# Designing a nanobody against Galdieria replication factor A protein 3

This site on replication factor A protein 3 from Galdieria poses a mixed chemical problem. Its strands expose aromatic and aliphatic side chains beside small hydroxyl groups, with both acids and bases close by. A binder has to cover the nonpolar surface while leaving the polar groups a partner or access to water.

Target sequence: MTTVSALPTEKAPFVNGSTIRQYVGKKVFIAGKVISLREGTLLVQTSDQQQLQIFGSRCTVGEGVPILCLVFVSPNGTATEIQTFPAGNNFDLNLYEEVSKFCNGPFASLF

Starting nanobody (VHH): EVQLVESGGGLVQAGGSLRLSCVASGITVRISDIAWYRQPPGNERDWVATIGPGHIFYADSVKGRFTVSRDNAKNTLYLQMNSLEPEDTATYYCWDIKRDIWGQGTLVTVSS

A model of the two together, with the target as the first chain:
Amino acid sequence: MTTVSALPTEKAPFVNGSTIRQYVGKKVFIAGKVISLREGTLLVQTSDQQQLQIFGSRCTVGEGVPILCLVFVSPNGTATEIQTFPAGNNFDLNLYEEVSKFCNGPFASLF
Amino acid sequence: EVQLVESGGGLVQAGGSLRLSCVASGITVRISDIAWYRQPPGNERDWVATIGPGHIFYADSVKGRFTVSRDNAKNTLYLQMNSLEPEDTATYYCWDIKRDIWGQGTLVTVSS
Repeated sequence: MTTVSALPTEKAPFVNGSTIRQYVGKKVFIAGKVISLREGTLLVQTSDQQQLQIFGSRCTVGEGVPILCLVFVSPNGTATEIQTFPAGNNFDLNLYEEVSKFCNGPFASLF
Repeated sequence: EVQLVESGGGLVQAGGSLRLSCVASGITVRISDIAWYRQPPGNERDWVATIGPGHIFYADSVKGRFTVSRDNAKNTLYLQMNSLEPEDTATYYCWDIKRDIWGQGTLVTVSS
């Protein structure tokens, strides 16, 4: 019996700007800082300092704020937003970057 | 209630063509991000193509052979599949990305 209250409950790898291209056509979690939001298109600076364009965003947080997103990966450094999760001002993007390397390294099968 | 219903699947010989339809209700396809996926027999689902407002993407394996389009008046997506090969055999689904809603699928069999 699946509970409806657990967040996030989606099983997807945690990636950065460098590894996201391996996941075209799949769902992933990615964190970064908001650069801009224009007409539903969100531009994010990822934990490894790359830029990601996210379509269909309903993100309401301001520029420079850390966010965690569940996205569907498209070619050419783009994605479509499925959901944005609160990250809080204390979210450590450097720590996230280390976690993303772990999830995509020798121990990836443990996740 | 949001529903996606695929149709147009069938048996076709290699080199042939088919056009699949995905009729949507409860959403407006003009402003939605919707993907085509396929599941070959006994395998995982593979992404085929995505269409959204102002953008279209294709998987490398189908680029140049498949074309996705929409008819906003009929609230319907199409997948035109040309130059079909046996490895294109699969159940084809449309998927509403943001709402995580799948159709029931339509089977395409490509014979040698």

Numbering runs sequentially along each chain and follows no antibody scheme. All structures, and all judgments of whether a substitution raises, lowers or preserves binding, are computed rather than measured.

At the start, the binder's framework residues Y37 and W47 lie against the target's G25 and F72. CDR1 touches target T80, CDR2 covers target F55, S74 and P75, and CDR3 spans the surface from target K27 across F72 to E81. Each round makes substitutions in the running best binder.

## CDR3 and CDR2 over the target's strands

Round 1 makes I97R in CDR3. Against the starting design, it is predicted to leave a far poorer binder. The isoleucine rests on the target's F72 and T80, whereas the arginine variant has no reliable placement. A long, charged side chain probably pays heavily for leaving water to enter this largely nonpolar spot. I97 stays.

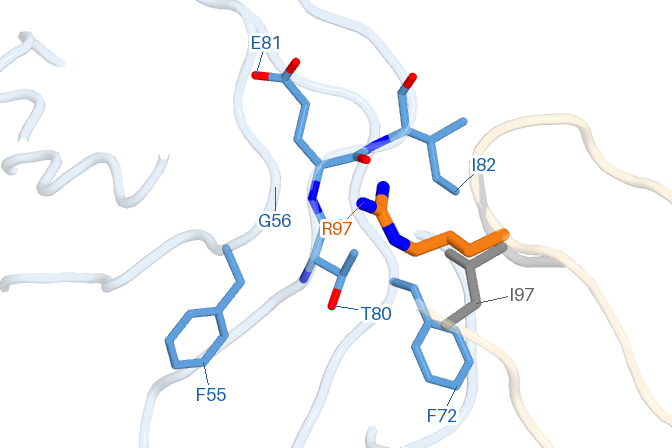
I97R overlaid on the earlier pose near target F72, T80 and I82, with the old side chain gray, the new one orange and target residues blue. These views use one predicted model apiece and draw its polar contacts as dashes; the text goes by what most predictions agree on, which may be fewer bonds.

Round 2 combines T50L, H55N and F57D in CDR2 with I97L in CDR3. The modeled complex suggests that the set tightens binding. L50 lies against target F72, which threonine only grazes, and L97 reaches target I82 as well as F72 and T80. D57 gives up the phenylalanine's contact with target F55 but hydrogen-bonds to S74 and stays on P75. N55 touches target F55 more lightly than histidine does.

The binder also shifts, losing Y37's contact with target F72 and D100's salt bridge to target K27. Fuller aliphatic packing and the new hydrogen bond may outweigh these losses, though no single substitution can take the credit. All four are carried forward.

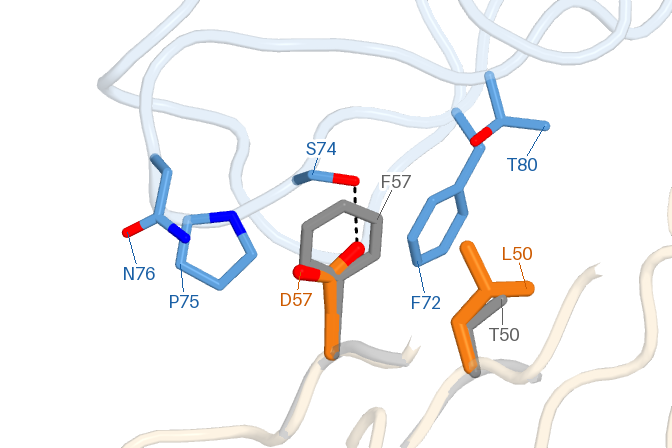
F57D and T50L near target F72, S74 and P75, with the old binder overlaid on the new pose.

After D33E, L50A, Y58L and L97N in round 3, the binder likely binds far more loosely, and the set is dropped. In the running best, both leucines meet target F72, D33 rests on target T80, and Y58 skims target P75. The variant cannot be placed with confidence. Shrinking one leucine and making the other polar plausibly uncovers F72, but the individual effects cannot be separated.

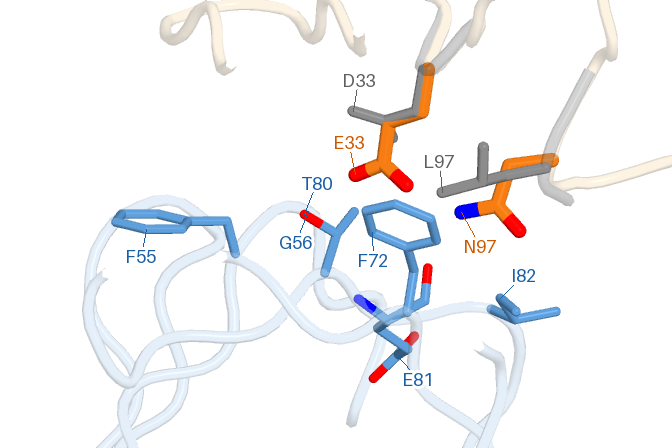
L97N and D33E overlaid on the earlier pose near target F72, T80 and I82.

Round 4 brings D33N, W95Y, L97W and K98T, which are predicted to make a much poorer binder than the running best. Beforehand, W95 lies on target K27, and K98 hydrogen-bonds to the target backbone at G56 and E81. No dependable pose emerges afterward. Threonine may be too short to replace that lysine, and tryptophan may crowd the leucine's place by target F72. None is kept.

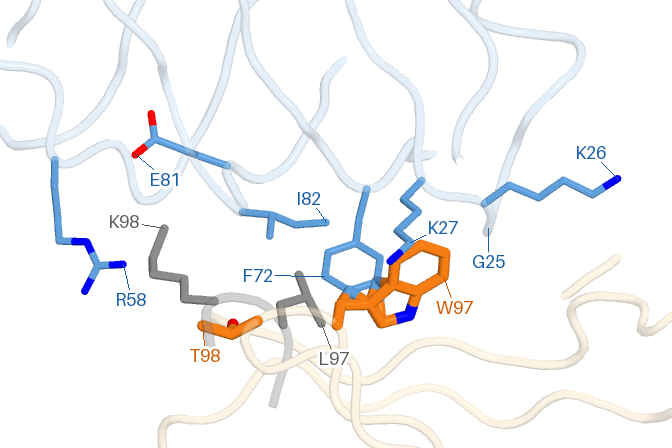
L97W and K98T with target K27, R58, F72, E81 and I82.

Round 5 tests D57L alone, and the model suggests that it loosens binding sharply. Leucine keeps the contact with target P75 but cannot hydrogen-bond to S74. Elsewhere, the binder's D33 leaves target T80 and K98 comes off the side of target R58, although D100 regains its salt bridge to target K27. The serine hydroxyl appears to favor a polar partner, and D57 stays.

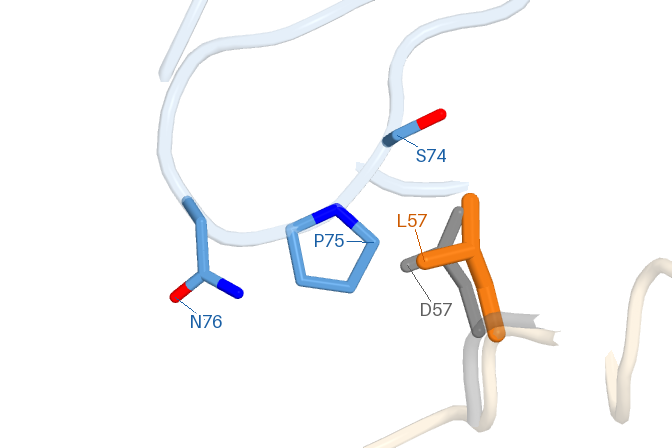
D57L beside target S74, P75 and N76.

After L97F in round 6, binding is expected to be far looser. Phenylalanine meets the same target residues as leucine, F72, T80 and I82, but the pose shifts and the binder's K98 and R99 move away from target R58. The larger, rigid ring may fit only by displacing the binder, which would make shape as important here as hydrophobicity. L97 is retained.

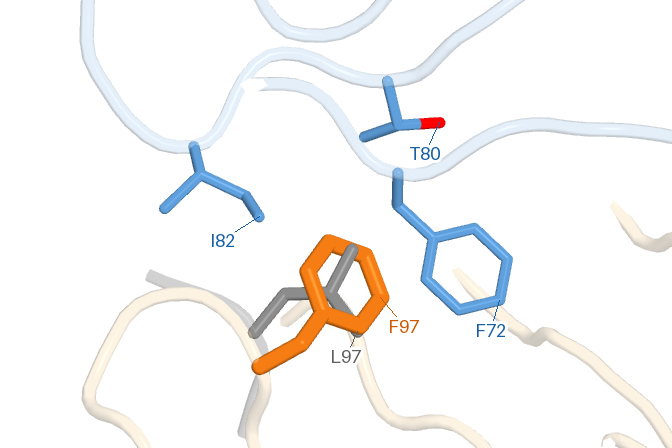
L97F beside target F72, T80 and I82.

Round 7 makes L50T, L97G, K98H and D100N. Against the running best, the predicted result is a far poorer binder, and the set is discarded. With no trustworthy pose, only the old contacts offer clues. D100 hardly reaches target K27, but both leucines cover target F72 and K98 bonds to the target backbone. Removing much of that packing along with the lysine's reach is a plausible cause.

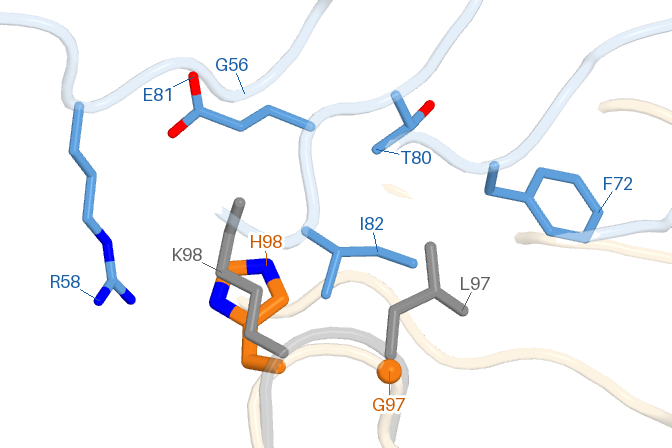
K98H and L97G overlaid on the earlier pose near target G56, F72, E81 and I82.

## CDR2 and its neighbors around target F55 and E39

Round 8 introduces N55F, which modeling suggests greatly loosens binding. The binder's asparagine only brushes the target's F55 and T80. An aromatic ring could in principle stack on the target's phenylalanine, yet this variant finds no convincing pose. The light original contacts do not explain so large a loss, though the ring may simply lack room. N55 stays.

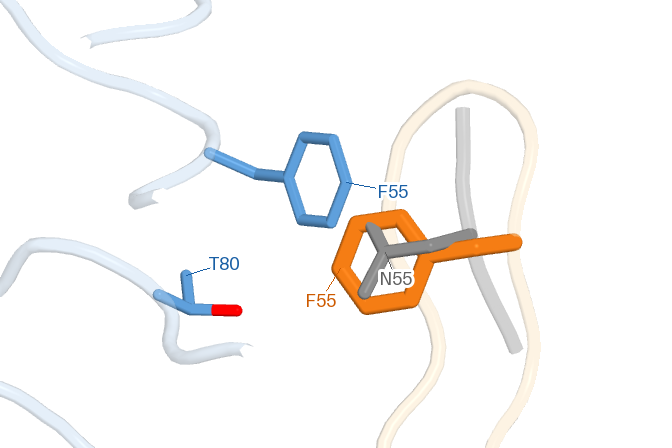
The binder's N55F beside the target's F55 and T80.

After G54R in round 9, the modeled binder likely binds tighter. Glycine makes no lasting contact, while arginine forms a salt bridge with E39 in a target loop. Next door, the binder's N55 gains a hydrogen bond to target T80. A long polar side chain seems to extend the interface to a loop that glycine cannot reach. G54R joins the running best.

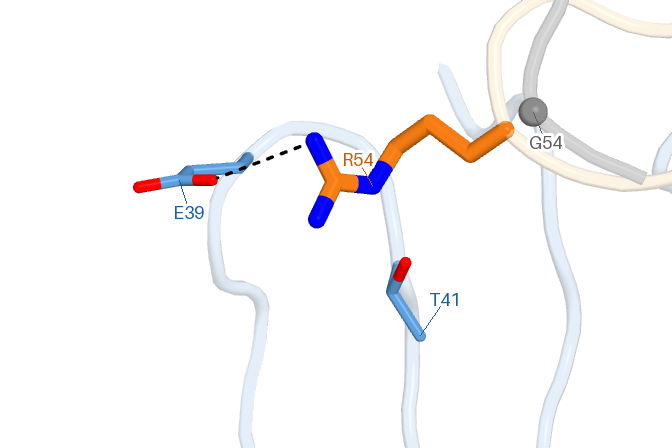
G54R beside target E39 and T41.

Round 10 combines D33H, L50S, D57M and K98V, and is predicted to leave a much weaker binder. The original residues respectively engage the target's T80, F72, S74 and backbone at G56 and E81. The variant's placement is too uncertain to read. Serine offers little nonpolar surface, and methionine and valine are poor replacements for hydrogen-bonding groups, so several losses may add up. The running best is unchanged.

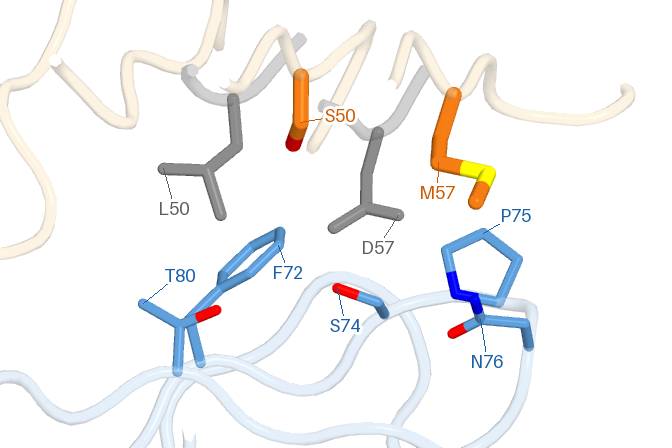
D57M and L50S with target F72, S74, P75 and T80.

## The base of CDR3 by target K27

Round 11 makes W95Q, and the modeled complex suggests tighter binding than in the running best. Tryptophan lies against target K27 and F72, whereas glutamine only grazes K27. The gains appear in CDR2, where R54 adds a hydrogen bond to the backbone of target E39 and D57 settles against target S74. Local contacts do not explain the improvement, but removing the bulky ring may let the rest of the binder seat better. W95Q is carried forward.

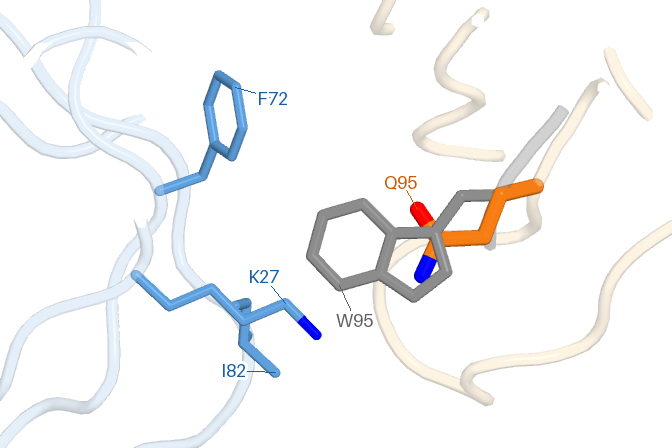
W95Q with target K27, F72 and I82.

## The CDR loops from target S74 to I82 and across to E39

After D57F in round 12, the binder is expected to bind more loosely. Restoring the starting phenylalanine adds contact with target F55 and keeps contact with S74 and P75. However, the hydrogen bond to S74 disappears, as does the one from binder N55 to target T80. As with leucine here, nonpolar contact seems not to repay the lost hydrogen bonding. D57 remains.

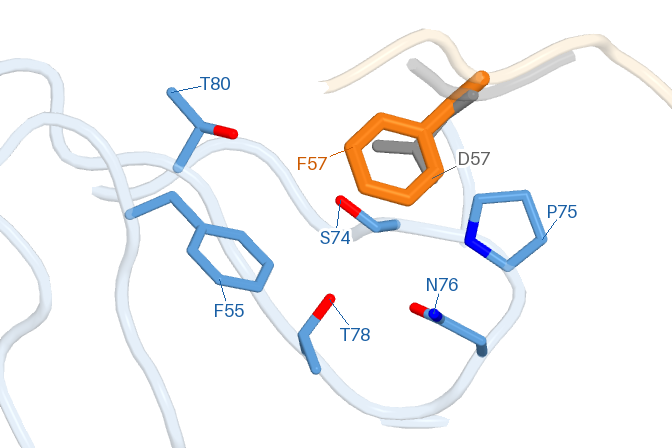
D57F with target F55, S74, P75 and T80.

Round 13 isolates D33N in CDR1, which is predicted to give a far poorer binder than the running best. Aspartate rests on target T80, while asparagine hydrogen-bonds to the backbone of target E81 and touches I82 in a shifted pose. The binder gains hydrogen bonds to target G25 and K27, but R54 loses its salt bridge to target E39, D57 leaves target P75 and L97 leaves target T80. Binder D100 also approaches the like-charged target E10.

The rearrangement apparently costs more than its new bonds return, although the contacts do not show why removing this charge moves the binder. D33 is kept.

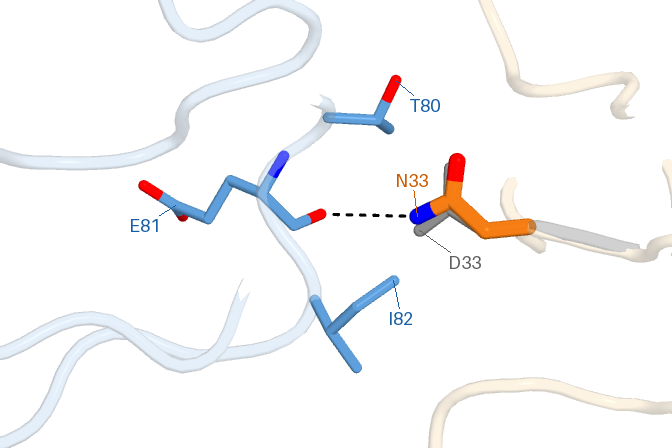
D33N near target T80, E81 and I82, with the old binder overlaid on the new pose.

Round 14 makes Y58L in CDR2, and the model suggests essentially no change in binding. Tyrosine and leucine alike only skim target P75, so this side chain probably contributes little to the interface. The running best keeps Y58.

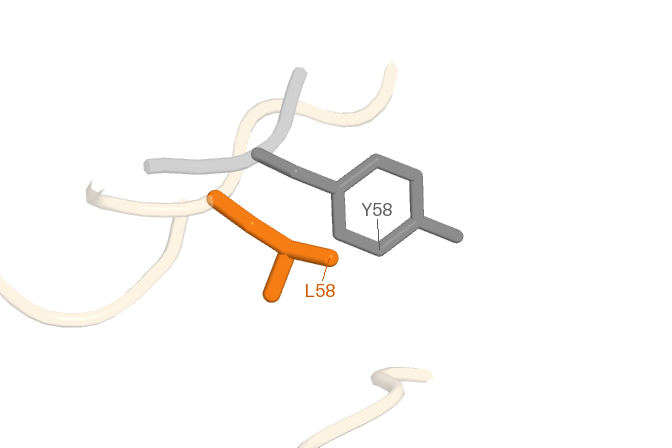
Y58L, with no target residue close enough to be drawn.

After N55I in round 15, the modeled binder likely binds more loosely. Isoleucine preserves packing against the target's F55 but cannot make asparagine's hydrogen bond to T80. Binder L50 also loses its packing with target T80, and D57 its packing with target S74. Together with N55F, this suggests that a compact polar residue suits the spot beside the threonine hydroxyl. N55 is retained.

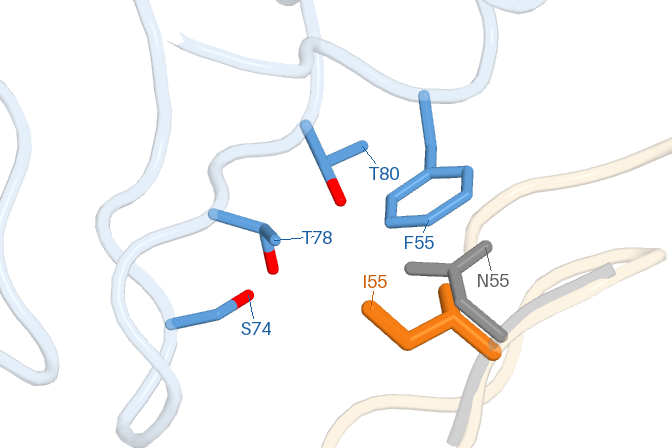
The binder's N55I with target F55, S74, T78 and T80.

Round 16 tests R54Q. Against the running best, it is predicted to leave binding about the same. Glutamine gives up the salt bridge to target E39 but keeps the hydrogen bond to its backbone, adds another to target T41 and lies against target F55. Positive charge therefore seems dispensable if a long polar side chain finds other partners. R54 stays in place.

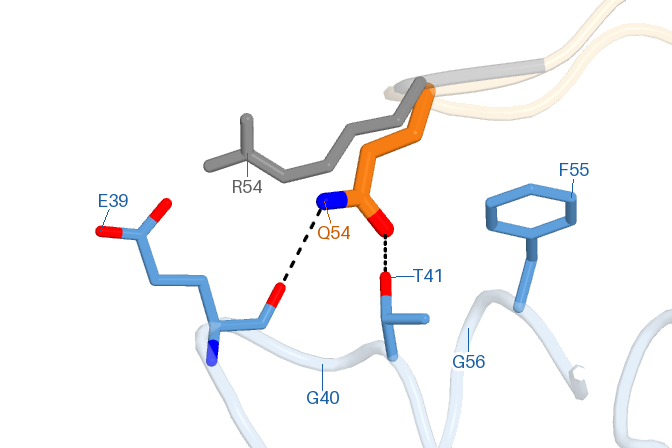
R54Q with target E39, T41 and F55.

Round 17 combines L50T, R54G, L97I and K98R, which modeling suggests loosen binding severely. Three of these restore starting residues at positions that contact target F72, T80, I82 and E39. The fourth replaces the lysine's backbone-bonding amine with a broader guanidinium group. No reliable pose results, so the loss cannot be assigned to any one change, and none is adopted.

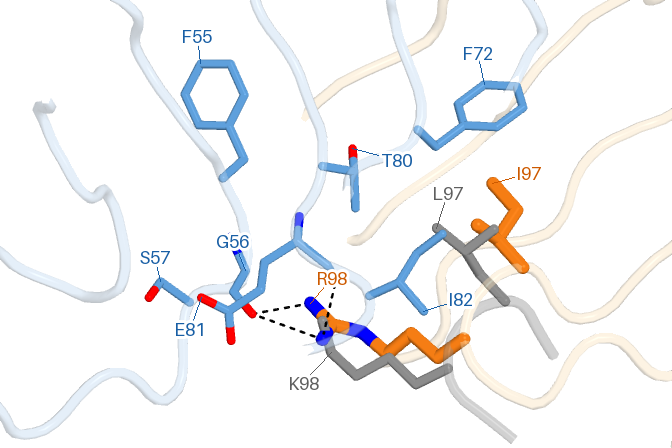
K98R and L97I overlaid on the earlier pose near target G56, F72, T80 and E81.

## The whole interface

The best design overall comes from round 11 and carries T50L, G54R, H55N, F57D, W95Q and I97L. It is predicted to bind far better than the starting nanobody, and its interface is modeled with confidence.

Final sequence: EVQLVESGGGLVQAGGSLRLSCVASGITVRISDIAWYRQPPGNERDWVALIGPRNIDYADSVKGRFTVSRDNAKNTLYLQMNSLEPEDTATYYCQDLKRDIWGQGTLVTVSS

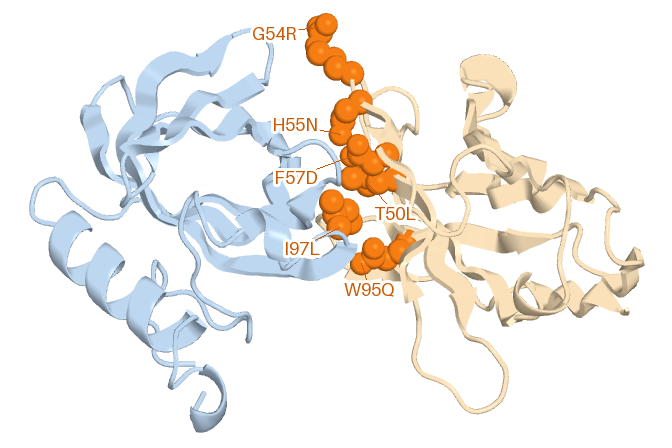
The final complex, with the target pale blue, the binder pale orange and side chains that differ from the start as orange spheres.

The predictions favor a nonpolar center, with binder leucines at 50 and 97 covering target F72 and T80 beside framework W47. Around it they favor specific polar partners: D57 for target S74, N55 for target T80, and arginine or glutamine at 54 for the target's E39 loop. They prefer aspartate to asparagine at binder position 33 and glutamine to tryptophan at 95, while 58 accepts tyrosine or leucine. Binder K98 bonds to the target backbone and looks worth keeping, though it is never changed alone.

The predictions argue against arginine or an aromatic ring at binder position 97, and against hydrophobic replacements at 55 and 57. They also disfavor new contacts that come at the cost of pulling the binder away from the target's E39, P75 and T80.